A tryptophan sits at the end of a helix, its broad ring just ahead of a short loop. It belongs to our target, an HTH LysR-type domain-containing protein from Pararhodobacter oceanensis, and a 113-residue nanobody is modelled against it. Every structure and binding effect here is computed, with nothing measured in a lab.

The target, possibly one domain of the full protein: MNDAQRDYDIARLRTFVAIVKTGDLQAAAEQLKTSHAQVSVRLRSLEDHWGVELFKRTPSGMILTAAGAALLPKARAILAESNPNPIRKRHDPGG

The starting nanobody: DVQLVESGGGLVQPGGSLRLSCAASESISISKGMAWYRQGPGEQRELVAVINKGGNTIYADSVKGRFTISRDNAKNMVYLLMSNLRPEDTAVYYCNRNSKGPWGQGTQVTVSS

Co-folded model of the target and the binder:
Amino acid sequence: MNDAQRDYDIARLRTFVAIVKTGDLQAAAEQLKTSHAQVSVRLRSLEDHWGVELFKRTPSGMILTAAGAALLPKARAILAESNPNPIRKRHDPGG
Amino acid sequence: DVQLVESGGGLVQPGGSLRLSCAASESISISKGMAWYRQGPGEQRELVAVINKGGNTIYADSVKGRFTISRDNAKNMVYLLMSNLRPEDTAVYYCNRNSKGPWGQGTQVTVSS
């Protein structure tokens, strides 16, 4: 119910993008510093919310479906707005 | 037994508009997520638009900005408003929840000058 309030749960979208980047649920879990089980739960929740599969499972890993490919730019835009540039002030004098 | 019925297709000139309708039987819940697909002559069926449980949408790049998917849960209806139609939009259009069927007969859209 609460997740339905926000079509773009940030954690689920971060998980989606991590799977895209890594091609593998375990690698995505490592990147996100969470468990494989949590990644799997978040992906299933996102797919249930959209009513379509976002990935196909292949022997070489996870690949996007057409729906996943259509979601990706939207997910990235939402994450950019919700999480200011993660490339932190390496050159920021304040630091 | 067909549980999804598409309608509203027809012949239209380039630049024109059509609204497609998808009537779902009461045995099919459209509140979880619904999608429109299309299949052109000799082509594979391709995704056009998705509306999710929360009412947010995604679109194939080829139709983004021109097509709008919507849903009326009270009437158990899903719609596709198509604007600024192009010849390459010519196809049979289908609605479906999961790309896995069952598929209806579809509705033909023909865009030709």

Numbering runs straight along each chain, with no antibody scheme. The tryptophan is the target's W50, and the binder's CDR2 loop lies against it. Nearby, the binder's framework L47 rests on the target's A66 and A67, and its CDR3 K100 forms a salt bridge with the target's E53. Substitutions are always in the binder, and each candidate is built on the running best.

Is N52K/G54I a predicted upgrade over the starting design? In CDR2, N52 packs on the target's H49 and W50, while G54 grazes H49. No, it's a large downgrade, with no reliable pose. Both replacements are bigger and may crowd the loop.

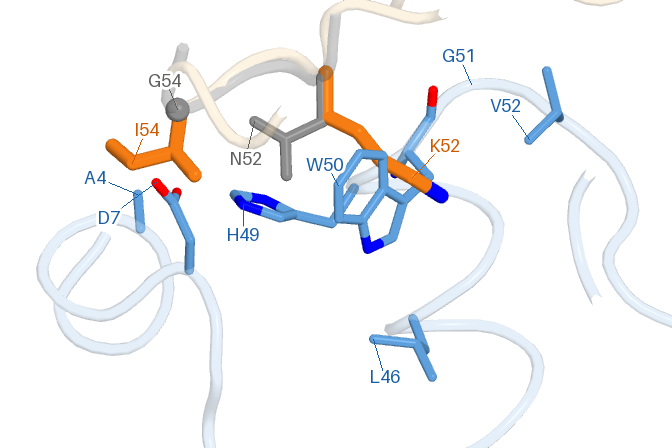
N52K/G54I overlaid on the earlier pose near the target's H49 and W50, with old side chains gray, new ones orange and target residues blue. Dashes in these pictures mark polar contacts in a single prediction; some don't hold up in repeat predictions, and the text doesn't count them.

How does predicted affinity change with K32S/G33D/I58E? CDR1's K32 brushes the target's D48, and G33 its W50 and G51. CDR2's I58 nestles among the target's W50, A67, A70, L71 and K74. Predicted affinity falls sharply, and the placement becomes uncertain. A charge in that largely hydrophobic patch is a plausible culprit, though it isn't tested alone.

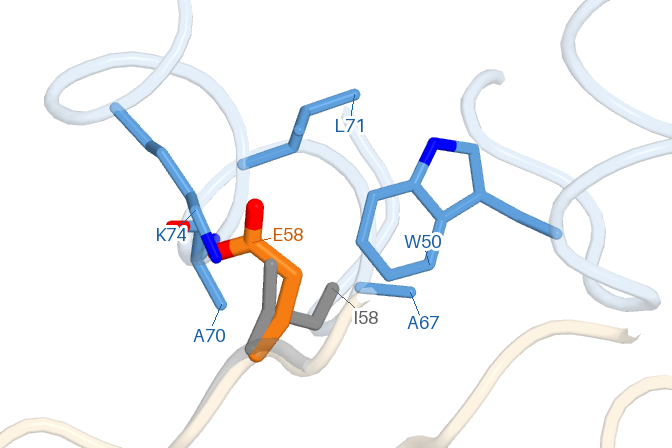
I58E overlaid on the earlier pose among the target's W50, A67, A70, L71 and K74.

Should we expect G33P/N52S to boost binding? G33 only skims the target's W50 and G51, and N52 leans on its H49 and W50. Yes, a boost is predicted, and this becomes the running best. P33 packs on the target's H49, W50 and G51, while S52 keeps W50 and hydrogen-bonds to the target's D7. The binder's G54 backbone also bonds to D7, and its K53 reaches the target's D3. Serine may let CDR2 settle closer, but proline could share the credit.

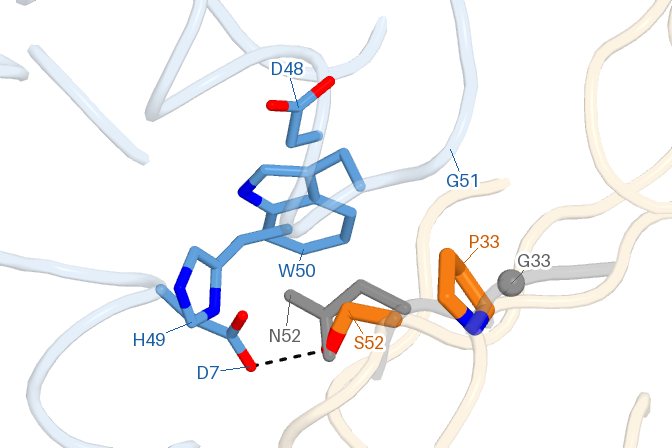
G33P/N52S beside the target's D7, H49, W50 and G51.

Is S52Y/K53Q predicted to strengthen or weaken binding? S52 touches the target's D7 and W50. K53 packs on the target's D3 and H49, bonding backbone to backbone with the latter. The pair is predicted to weaken binding greatly, leaving no trustworthy pose. Tyrosine probably overfills the serine's space.

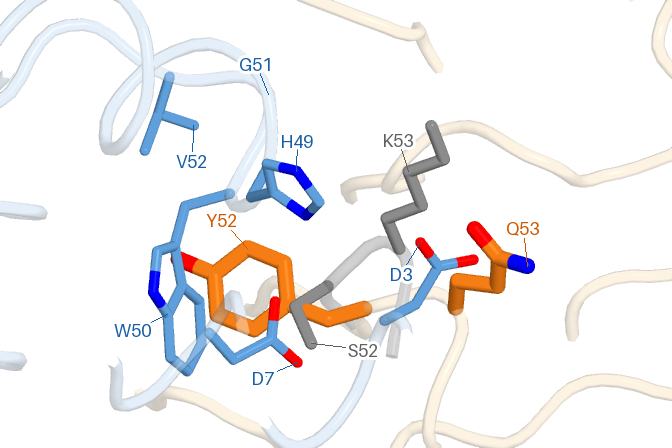
S52Y/K53Q overlaid on the earlier pose near the target's D3, D7, H49 and W50.

Does G55Y/T57L upgrade the running best? G55 hardly meets the target's D7, and T57's backbone hydrogen-bonds to the target's K74. No, it's a predicted downgrade. The new residues make the same contacts, while the binder's I58 loses the target's A67. The added bulk seems to buy nothing.

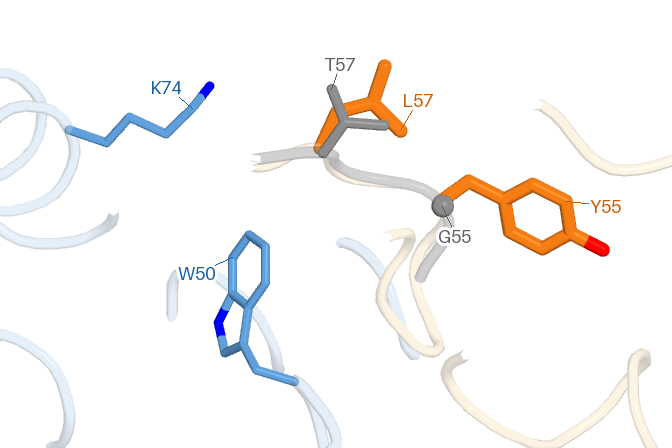
G55Y/T57L with the target's W50 and K74.

What does N56K/R97N do to predicted affinity? N56 hydrogen-bonds to the target's D7 and packs on its Y8 and W50, while CDR3's R97 grazes its G51. Predicted affinity drops steeply. K56 touches the same residues without the hydrogen bond, and N97 makes no lasting contact. Either loss could matter.

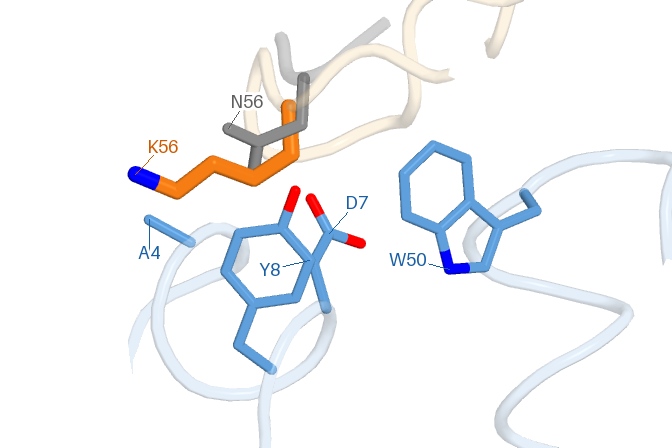
N56K near the target's D7, Y8 and W50.

Can we expect a boost from N98L? In CDR3, N98 lightly touches the target's G51. No, expect a large decline. Yet L98 packs on G51 and forms a backbone hydrogen bond with it, so the contacts don't explain the result.

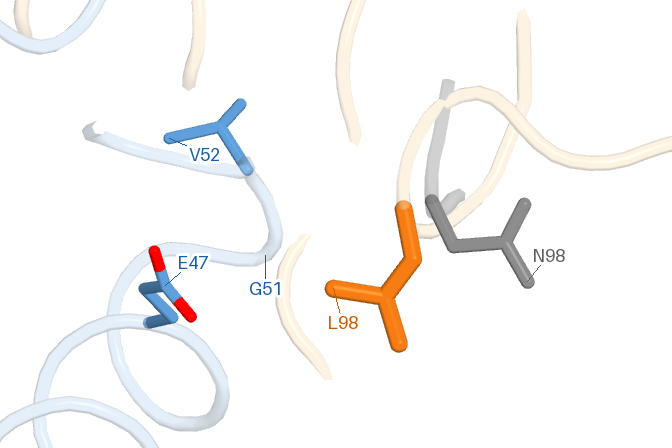
N98L beside the target's E47, G51 and V52.

Does S52N/G54Y/S99N strengthen or weaken predicted binding? S52 and the G54 backbone both bond to the target's D7, and S99 has no regular partner. Predicted binding is much weaker, with no dependable pose. Asparagine at 52 allowed a pose in the starting design, so suspicion falls more on the bulky Y54.

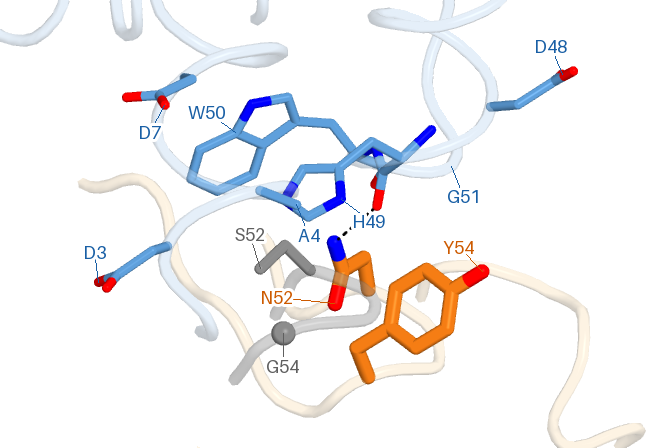
S52N/G54Y near the target's D3, A4, D7, H49 and W50.

Would S52R/S99L/K100T be an upgrade? S52 sits against the target's D7 and W50, S99 is essentially free, and K100 pairs with the target's E53. No, it's a major predicted downgrade, and the model cannot place the binder with confidence. Arginine may be too long, and threonine cannot keep the salt bridge.

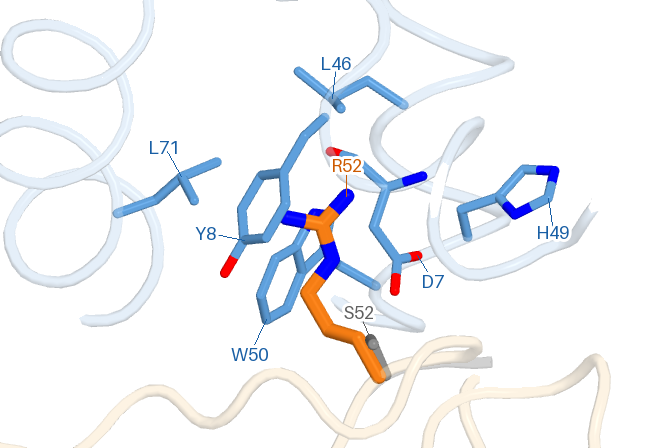
S52R overlaid on the earlier pose near the target's D7, H49 and W50.

Where does predicted affinity go with S52K/R97Q/K100N? S52 bonds to the target's D7, R97 skims its G51, and K100 pairs with its E53. Predicted affinity plunges, and no convincing pose emerges. Lysine could in principle pair with D7, but may not fit, and CDR3 loses positive charge at the same time.

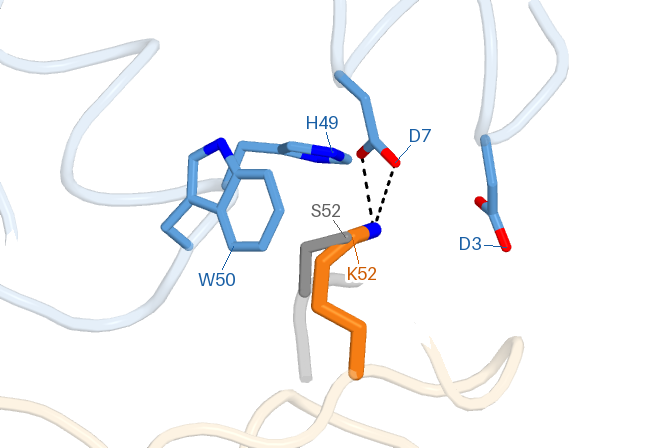
S52K near the target's D3, D7, H49 and W50.

Should G54A/N98Q boost binding? G54's backbone bonds to the target's D7, and N98 brushes its G51. No, expect a decline. A54 trades that bond for packing on the target's D3 and A4, while Q98 still only brushes G51. The binder's K53 lets go of the target's H49, and I58 of its A67. Even a methyl group at 54 may shift the loop.

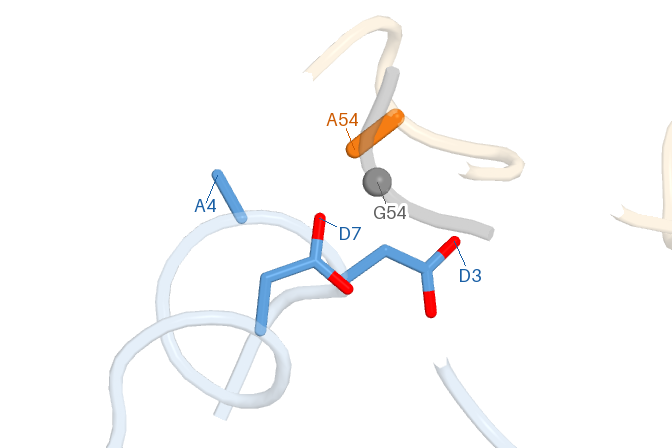
G54A beside the target's D3, A4 and D7.

Is N56G/I58L predicted to tighten or loosen binding? N56 contacts the target's D7, Y8 and W50, and I58 fills the patch between its W50 and K74. The pair is predicted to tighten it, and is carried forward. G56 bonds to D7 through its backbone, and L58 keeps the patch except for A67. The backbone bonds from the binder's K53 to the target's H49 and from G54 to D7 disappear. With fewer contacts the gain is hard to explain, though the loop may sit with less strain.

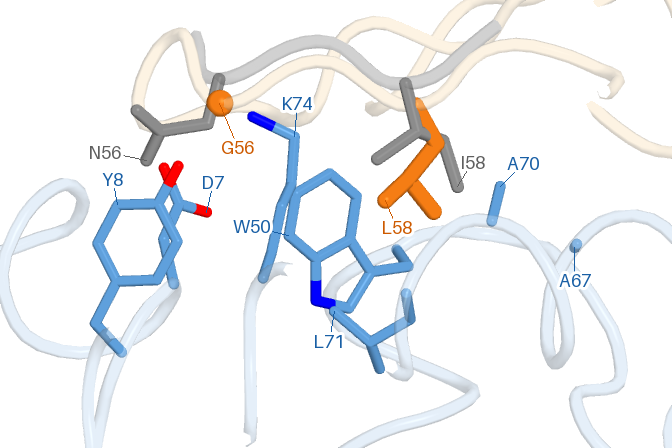
N56G/I58L with the target's D7, Y8, W50, A70, L71 and K74.

Is K53A an upgrade over this new running best? K53 now packs on the target's D3 and forms a salt bridge with it. Yes, it's a predicted upgrade, and we keep it. A53 still touches D3, and the binder's S52 gains packing on the target's H49. The salt bridge is evidently dispensable, perhaps because an exposed, flexible lysine earns little from it.

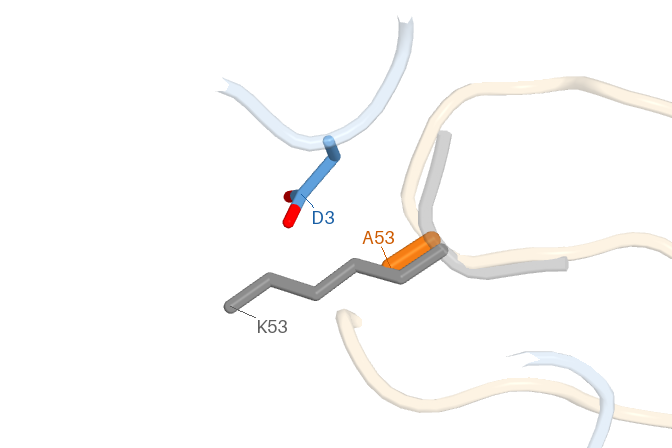
K53A beside the target's D3.

How does predicted affinity respond to S52E/T57A? S52 bonds to the target's D7 and packs on its H49 and W50, while T57 now only grazes W50 and K74. Predicted affinity falls. E52 keeps the packing but bonds to H49 instead of D7, and A57 remains marginal. Glutamate's charge probably sits poorly near the acidic D7.

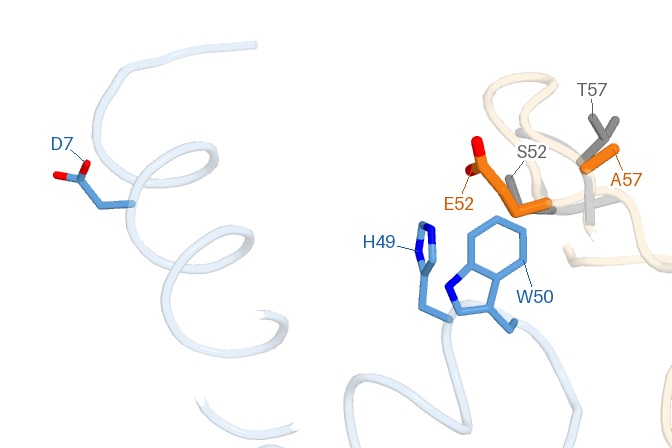
S52E/T57A near the target's D7, H49 and W50.

Should we expect a boost from P33G/G55S/N98L? P33 packs on the target's H49, W50 and G51, G55 skims its D7, and N98 skims G51. Yes, a boost is predicted, giving a new running best. G33 and S55 touch only lightly, but L98 packs on the target's E47, G51 and V52 and bonds to G51's backbone. The binder's V50 picks up the target's V52, and A53 packs on H49 with a backbone bond. N98L alone was strongly unfavorable earlier, so context appears to matter. Removing proline may give leucine room, although CDR2 has changed too.

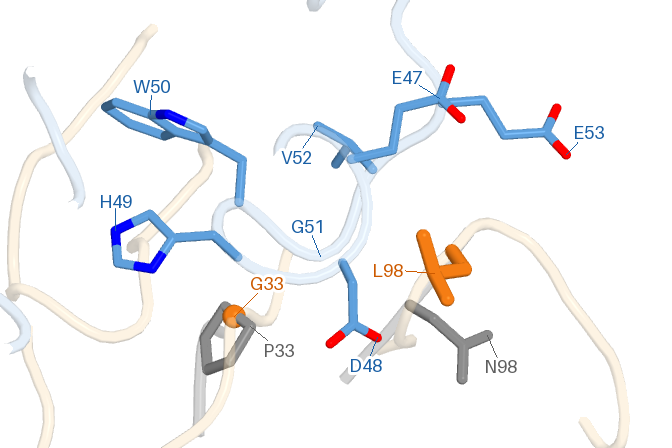
P33G/N98L along the target's E47, H49, W50, G51 and V52.

Is V50Y predicted to strengthen or weaken binding? The binder's V50 packs on the target's W50 and V52. It is predicted to weaken binding severely, and the pose is no longer credible. A spot that suits valine likely has no room for an aromatic ring.

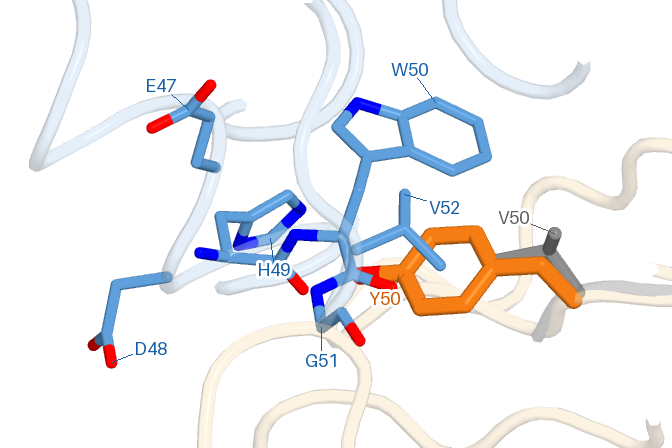
V50Y overlaid on the earlier pose near the target's W50 and V52.

The best design overall carries N52S/K53A/G55S/N56G/I58L/N98L, with position 33 back to glycine. It is predicted to bind far better than the start, through a confidently modelled interface.

Its sequence: DVQLVESGGGLVQPGGSLRLSCAASESISISKGMAWYRQGPGEQRELVAVISAGSGTLYADSVKGRFTISRDNAKNMVYLLMSNLRPEDTAVYYCNRLSKGPWGQGTQVTVSS

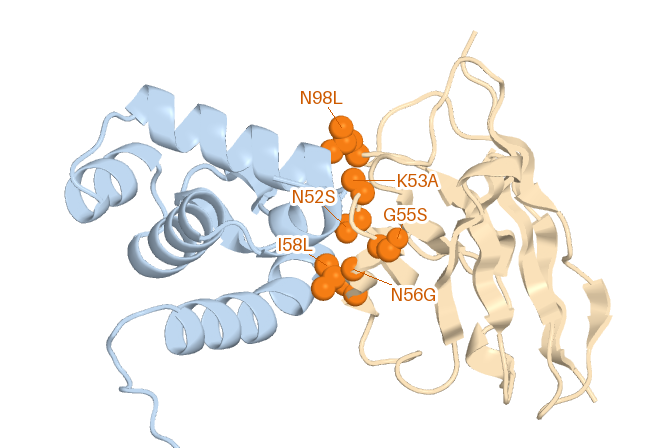
The final complex, with the target pale blue, the binder pale orange and side chains that differ from the start as orange spheres.

The predictions favor compact hydrophobic side chains around the target's W50: valine at binder position 50 and leucine at 58, with L47 resting on the target's A66 and A67. They also favor a CDR2 of small residues, with serine at 52, alanine at 53 and glycine at 54 and 56. The binder's S52 and G56 hydrogen-bond to the target's D7, while the backbones of A53 and T57 hold the target's H49 and K74. In CDR3, R97 ends up in a salt bridge with the target's D48, and L98 covers the target's E47, G51 and V52, though that leucine is favored only alongside the other substitutions.

The clearest thing to avoid is an aromatic ring at binder position 50. Bulky or charged residues at 52, any side chain at 54 and a negative charge at 58 also look unfavorable, although those lessons come from combined substitutions.